The target was an acyltransferase from a Gammaproteobacteria bacterium, with the sequence: MLGVTGESMHVETRQSNQDAILKLLSAAQNQVAIISRHLDPTIFNNAKFIDHASEFIRRTKASNIRILVHDTDLIVKNNHRILTLSQRVSSKIQIRTICNDYTQFNQSYLIADSTGYIHNLKSDLYDAEVNFNDPDKSKEMMETFKNIWELSQQEAEVRRLCI

The starting binder was a nanobody (VHH) of 117 residues: QVQLVESGGGLVQAGGSLRLSCAASGIKVHVNITAWYRQDPGKQRALVARIIPFDLTSYDDSVKGRFTISRDNAKNTVHLQMNSLKPEDTAVYYCNAHEGRSRTNYWGQGTQVTVSS

A model of the two together, with the target as the first chain:
Amino acid sequence: MLGVTGESMHVETRQSNQDAILKLLSAAQNQVAIISRHLDPTIFNNAKFIDHASEFIRRTKASNIRILVHDTDLIVKNNHRILTLSQRVSSKIQIRTICNDYTQFNQSYLIADSTGYIHNLKSDLYDAEVNFNDPDKSKEMMETFKNIWELSQQEAEVRRLCI
Amino acid sequence: QVQLVESGGGLVQAGGSLRLSCAASGIKVHVNITAWYRQDPGKQRALVARIIPFDLTSYDDSVKGRFTISRDNAKNTVHLQMNSLKPEDTAVYYCNAHEGRSRTNYWGQGTQVTVSS
């Protein structure tokens, strides 16, 4: 049903969150964007997610994953597998610390292209809104992500100049 | 073809209020960073208030509690409600939009705010 917004659905368990994320990765062609406080290891630091991410980044020449996190120190300290993968394929998987303006922002989401999303209104809960076919909202969310992505790079550049 | 058009400036007595408006075209205010800056004679523009995606706001310390930045996504406008105005608030106020993807800043032509004793 091209051009028809699909039904929004609610999920509320760890497993249903992971199942939705894996389905979004399977459908994605070029762009996956993630905002997360610390990349919940039960969802993102396991073989299922890493295998799907690896398959996705090979899917097209343009395929890439961009990740904004609040706490990169925790990801490094816990040897998160996504960090290892991003180091091997750094042009395809990039991780940035989200800019300080978002310190109090407590939502997370994953967006697949301009197709679908999963959105957690509280990042420490598994309650999430999922839509596998909402092109207009997904496009708008991706535009928003890209602006925050670039804002976060600009802040990192300023910090380097001050050191 | 990005345009920002400010309105609502003027002369007001100390303790009064003004509401500045910025009508944007060619750029969506709700997905980009928008802000109000002020410029004093001989100085660089200084940030007064900023609103970023997901309606997160920040303010210069001198205006906290007195000024409120907001936006109307349907009309694609950004506002600055200025209350309890002081003579020190006298300046030219500029609407700014920053498009992160292009790293481009867009500016309006400015609107004068004059606060008399």

The site comprised a largely helical stretch of the target from E140 to E157, the loop residues D101, Y102 and F105, and the strand residues I35 and Y109. It offered aromatic and aliphatic surface alongside several acidic side chains. Residues are numbered sequentially along each chain, without an antibody scheme. All structures and binding effects were computed from models, and none was measured. Each design was compared with its parent, the best design up to that point, and every change was in the nanobody.

The first design carried N32K/I52D/L56R/G100P. In the parent, N32 and the backbone of G100 hydrogen-bonded to target N147, while I52 lay against target D101 and Y102, and L56 against Y102 and F105. Predicted affinity was much lower, and no reliable binding pose emerged. An aspartate beside target D101 may have been repelled, although any of the four changes could have contributed.

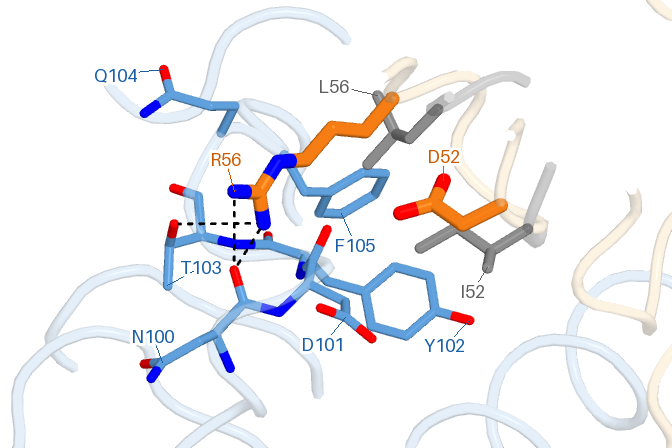
L56R and I52D beside target D101, Y102 and F105, with old side chains in gray, new ones in orange and target residues in blue. Only one of the repeated predictions is pictured each time, with dashes for its possible hydrogen bonds; the text goes by what most predictions agree on, which may be fewer bonds.

R103M replaced a CDR3 arginine that formed salt bridges with target E150 and E157 and rested against E150 and Q154. The calculation disfavored it. The nanobody could not be placed with confidence, but a neutral methionine cannot form salt bridges, so lost charge pairing was the likely cost.

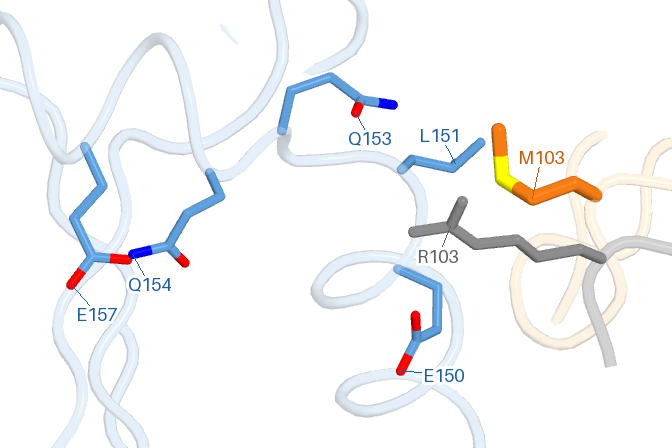
R103M near target E150, Q154 and E157.

H30Y/F54S/R101Y/R103T altered all three CDRs. H30 had hydrogen-bonded to target E140, and F54 had sat among target F105, Y109, T144 and I148. R101 had contacted target K146 and N147, and R103 the glutamates E150 and E157. Computed binding went down sharply, leaving the pose uncertain. Serine would cover little of the surface beneath the phenyl ring, and threonine would forfeit the salt bridges, but these effects could not be separated.

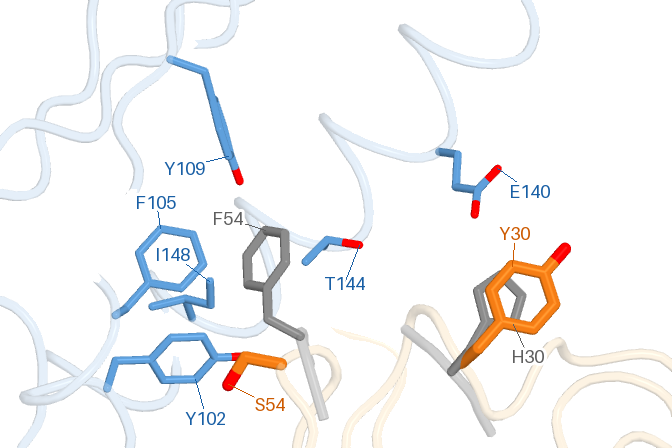
F54S and H30Y with target F105, Y109, E140, T144 and I148.

V31L lengthened a CDR1 residue whose backbone hydrogen-bonded to target N147. The change was predicted to weaken binding and gave no dependable complex. A backbone contact did not explain this, though the longer side chain may have fitted poorly against the helix.

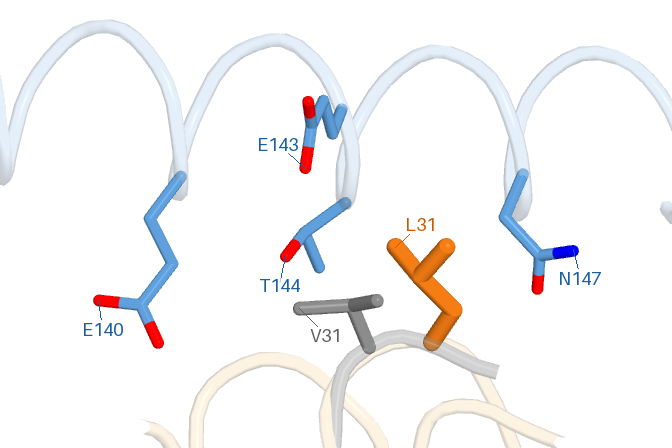
V31L alongside target E140, E143, T144 and N147.

In CDR2, P53L replaced a proline that touched target T144 and I148 and made a backbone hydrogen bond to target Y102. It was strongly disfavored by the calculation, and its contacts could not be assigned. The compact ring probably suited the available space or held the loop in a useful shape.

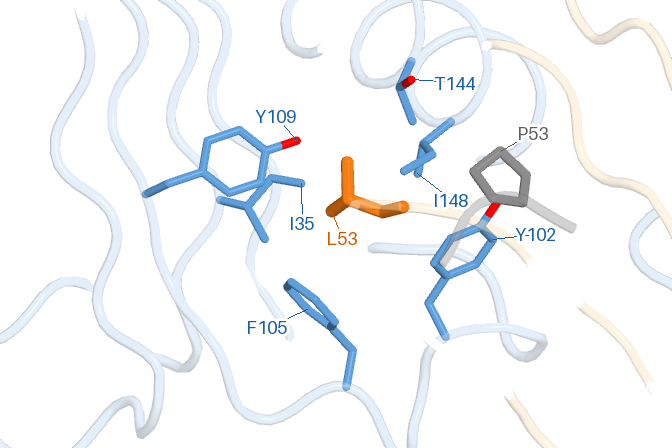
P53L among target Y102, F105, T144 and I148.

The next design was R50Y/I52T/L56F/R103S. R50 had formed a salt bridge with target D101, I52 and L56 had covered the target loop around Y102, and R103 had paired with target E150 and E157. Predicted affinity was far lower, with no well-defined pose. Removing positive charge opposite both acidic regions was one plausible cause, and altered packing on the loop was another.

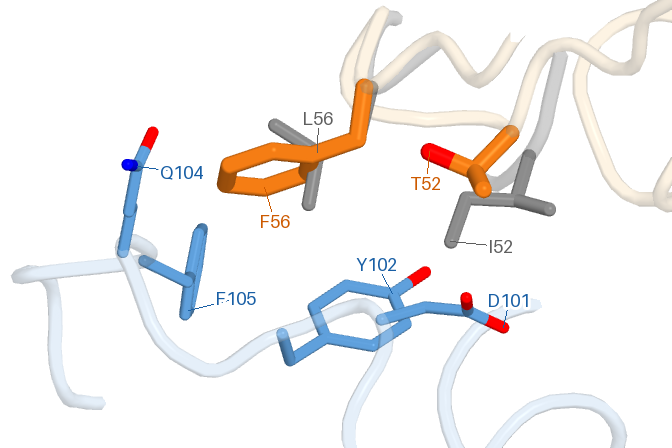
L56F and I52T, superimposed on the parent's pose, near target D101, Y102 and F105.

L56P changed the CDR2 leucine that lay against target Y102 and F105. Computed binding went up, and this design became the parent. P56 contacted target D101 and Y102, while nanobody I52 reached target L151 and F54 reached Y102. In CDR3, R101 no longer held its charge close to target K146, although R103 lost its packing against target E150 and Q154. Proline may have restrained CDR2 and subtly reseated the nanobody.

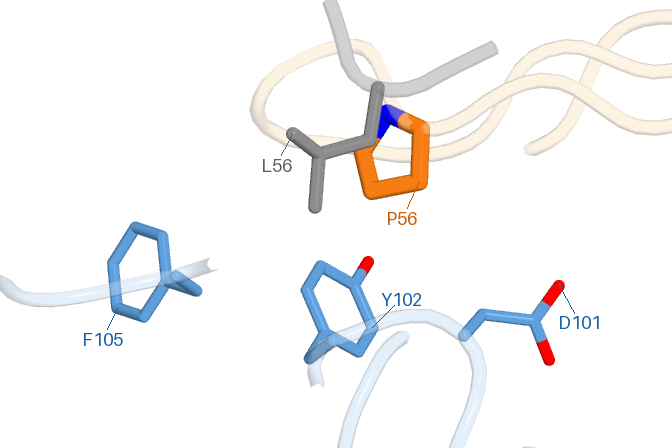
L56P beside target D101, Y102 and F105.

On this parent, F54L replaced the ring that contacted target Y102, F105, Y109, T144 and I148. The change was predicted to weaken binding greatly. Without a trustworthy pose, the reason remained tentative: this version of the interface may have depended on the broad aromatic surface.

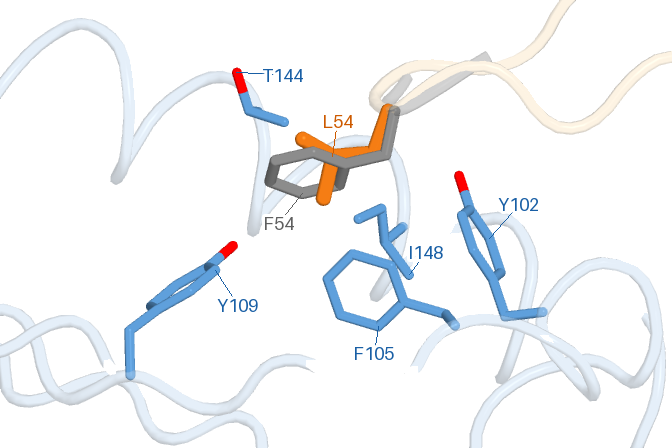
F54L, overlaid on the parent's pose, with target Y102, F105, Y109, T144 and I148.

H30S/I33V/H98Y/G100P combined changes in CDR1 and CDR3. H30 had hydrogen-bonded to target E140 and I33 had touched target L151. H98 only grazed target N147 in this parent, whereas the G100 backbone hydrogen-bonded to it. Predicted affinity was much higher, and all four changes were carried forward. S30 kept the bond to E140, and V33 the contact with L151. Y98 and P100 both lay against target L151 and hydrogen-bonded to target Q154, the proline through its backbone, and P100 also touched N147.

Elsewhere, nanobody K28 regained a salt bridge with target E143, and F54 exchanged target Y102 for I35. Nanobody I52 and P53 lost contact with target L151 and T144, respectively, and R101 again approached the like charge of target K146. Fuller packing around L151 was a plausible source of the gain, but no single change could be credited. G100P had also appeared in the disfavored first design, which showed how little a combined result says about one component.

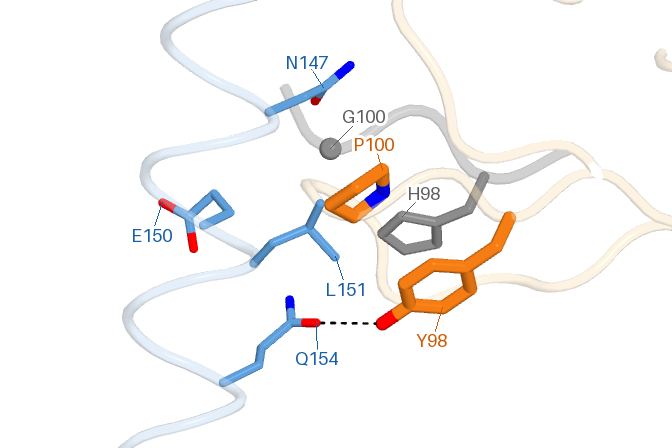
G100P and H98Y with target N147, E150, L151 and Q154.

N32F/F54L/P100L/R103G followed. N32 had hydrogen-bonded to target N147, F54 had occupied the patch around target F105 and Y109, P100 had contacted target N147, L151 and Q154, and R103 had engaged target Q154 and E157. The calculation strongly disfavored the design and did not settle on a binding mode. Lost polar contacts and a more flexible CDR3 could both have played a part.

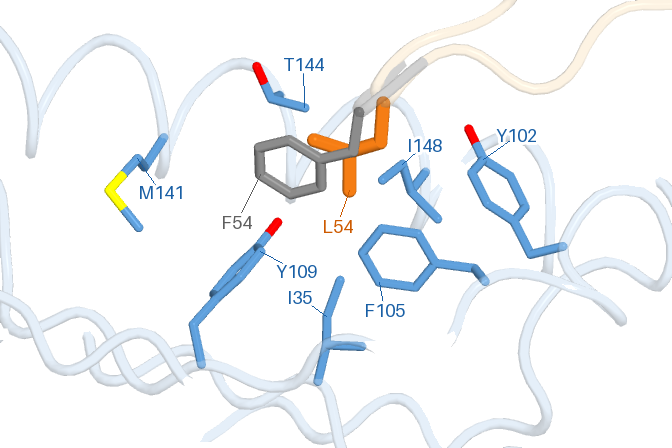
F54L, one of four changes in this design, near target I35, F105, Y109 and I148.

F54L was then made alone in the same parent, where the ring touched target I35, F105, Y109, T144 and I148. Computed binding was essentially unchanged, and the parent was retained. Leucine kept all these contacts except that with I35. Since the same change had been very costly earlier, the remodelled CDR1 and CDR3 may have made the interface less dependent on an aromatic ring here.

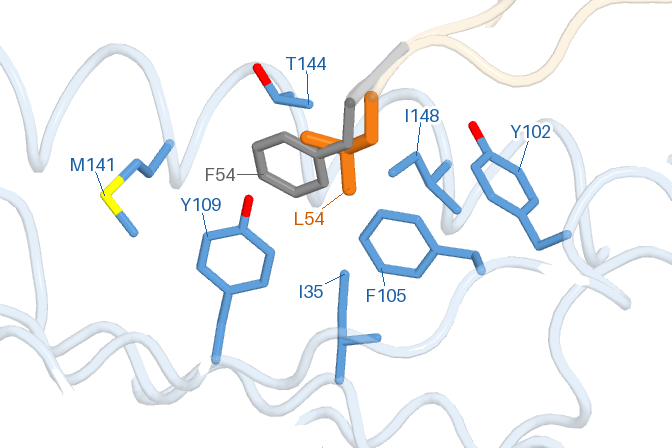
F54L alone among target I35, F105, Y109, T144 and I148.

S30N/F54I/R101E/R103S again changed that ring, together with the serine bonded to target E140, the arginine lying along target K146, N147 and E150, and the arginine paired with target E157. Predicted affinity was far lower, and the nanobody shifted on the target. I54 still contacted target F105, Y109, T144 and I148, but N30 now only brushed target D101 and Y102, E101 met target N106, and S103 lay at the edge of contact with target K122. Nanobody V31 and Y98 lost packing against the helical stretch. Although glutamate might seem a good partner for K146, that pair did not form. The displaced polar contacts may have been what kept the nanobody oriented.

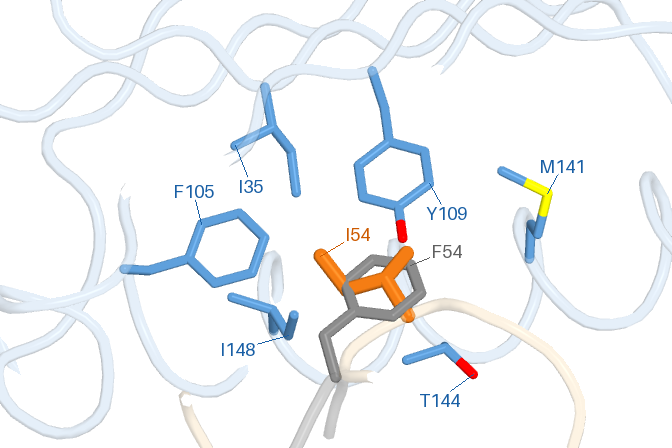
F54I with target I35, F105, Y109, T144 and I148.

P53Y replaced the proline that now lay against target I148 and L151 and still bonded to target Y102 through its backbone. Computed binding went down steeply, and no credible pose was found. As with leucine, a larger side chain without proline's backbone constraint seemed to suit this position poorly.

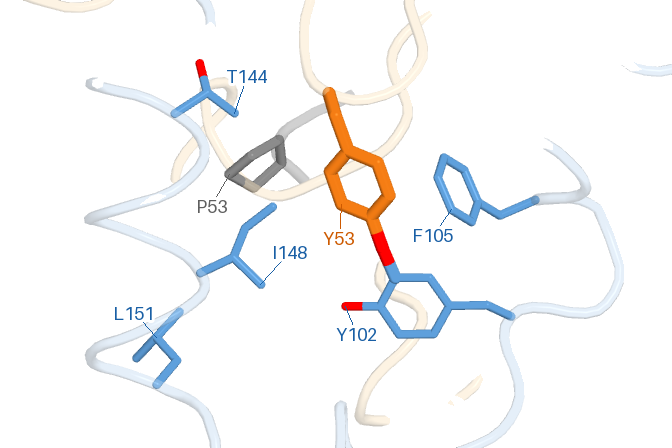
P53Y near target Y102, I148 and L151.

I52L exchanged the isoleucine resting on target D101 and Y102 for its isomer. The change was favored by the calculation and was kept. Leucine touched the same residues, so the contacts did not explain the gain. Moving the branch point away from the backbone may have eased the fit against Y102.

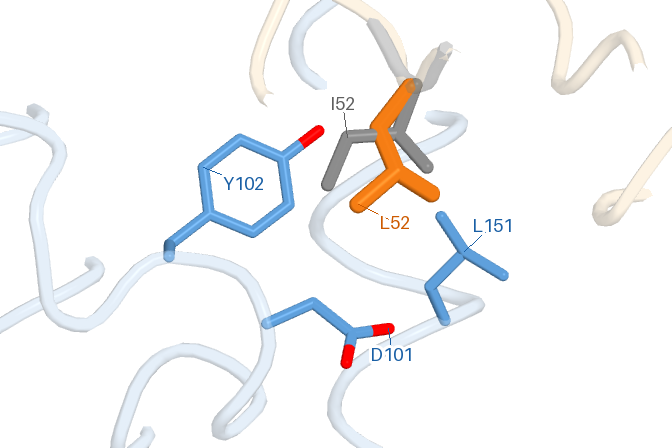
I52L beside target D101, Y102 and L151.

S30A/P53V/R101G/R103K was built on that design. S30 had bonded to target E140, P53 had contacted target Y102, I148 and L151, R101 had lain against target K146 and N147, and R103 had paired with target E150 and E157. Together the changes were predicted to weaken binding severely, and the complex was left ill-defined. Lysine preserved the charge at 103, but the loss of the hydroxyl, the proline ring or the R101 packing could each have mattered.

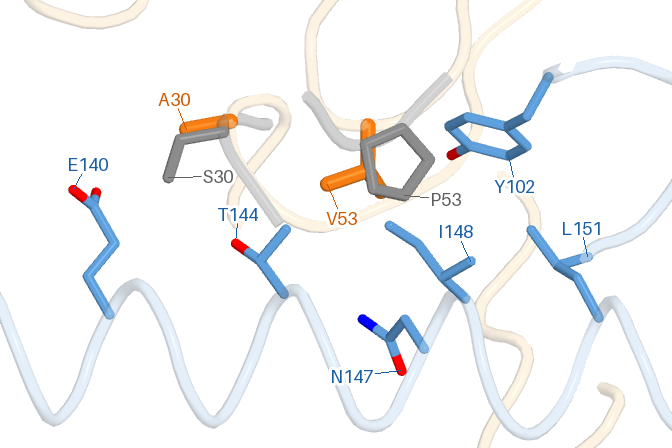
P53V and S30A with target Y102, E140, I148 and L151.

The best design overall carried H30S/I33V/I52L/L56P/H98Y/G100P, with a confidently modelled interface and a much higher predicted affinity than the starting nanobody. Its sequence was: QVQLVESGGGLVQAGGSLRLSCAASGIKVSVNVTAWYRQDPGKQRALVARILPFDPTSYDDSVKGRFTISRDNAKNTVHLQMNSLKPEDTAVYYCNAYEPRSRTNYWGQGTQVTVSS

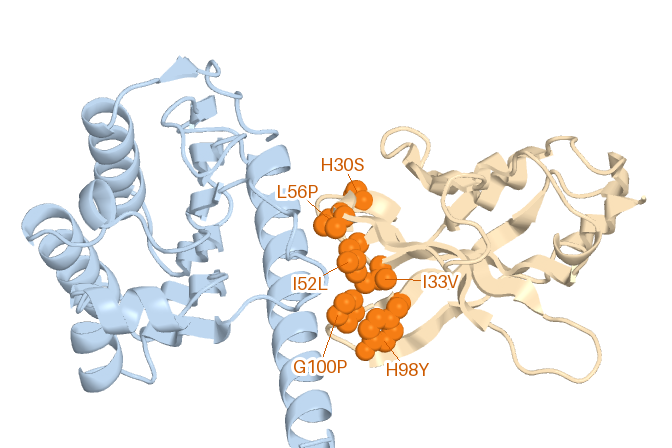
The whole final complex, with the target in pale blue, the nanobody in pale orange and the side chains that differ from the start as orange spheres.

Taken together, the predictions favored a binder with nonpolar packing supported by polar contacts. In CDR2 they favored leucine at 52 and proline at 56 against the target loop around Y102, proline at 53, and a large hydrophobic residue at 54 facing target F105, Y109, T144 and I148. Phenylalanine was the safer choice there, as leucine matched it in only one of two backgrounds. V33, Y98 and P100 around target L151 were favored as a set with S30, which hydrogen-bonded to target E140. Nanobody V31 and N32 bonded to target N147, while positive side chains met the target's glutamates, K28 at E143 and R103 at E150 and E157. The calculations argued most directly against bulky replacements for P53, leucine at 31 and a neutral residue such as methionine at 103, and every combined design that altered R103 was also disfavored.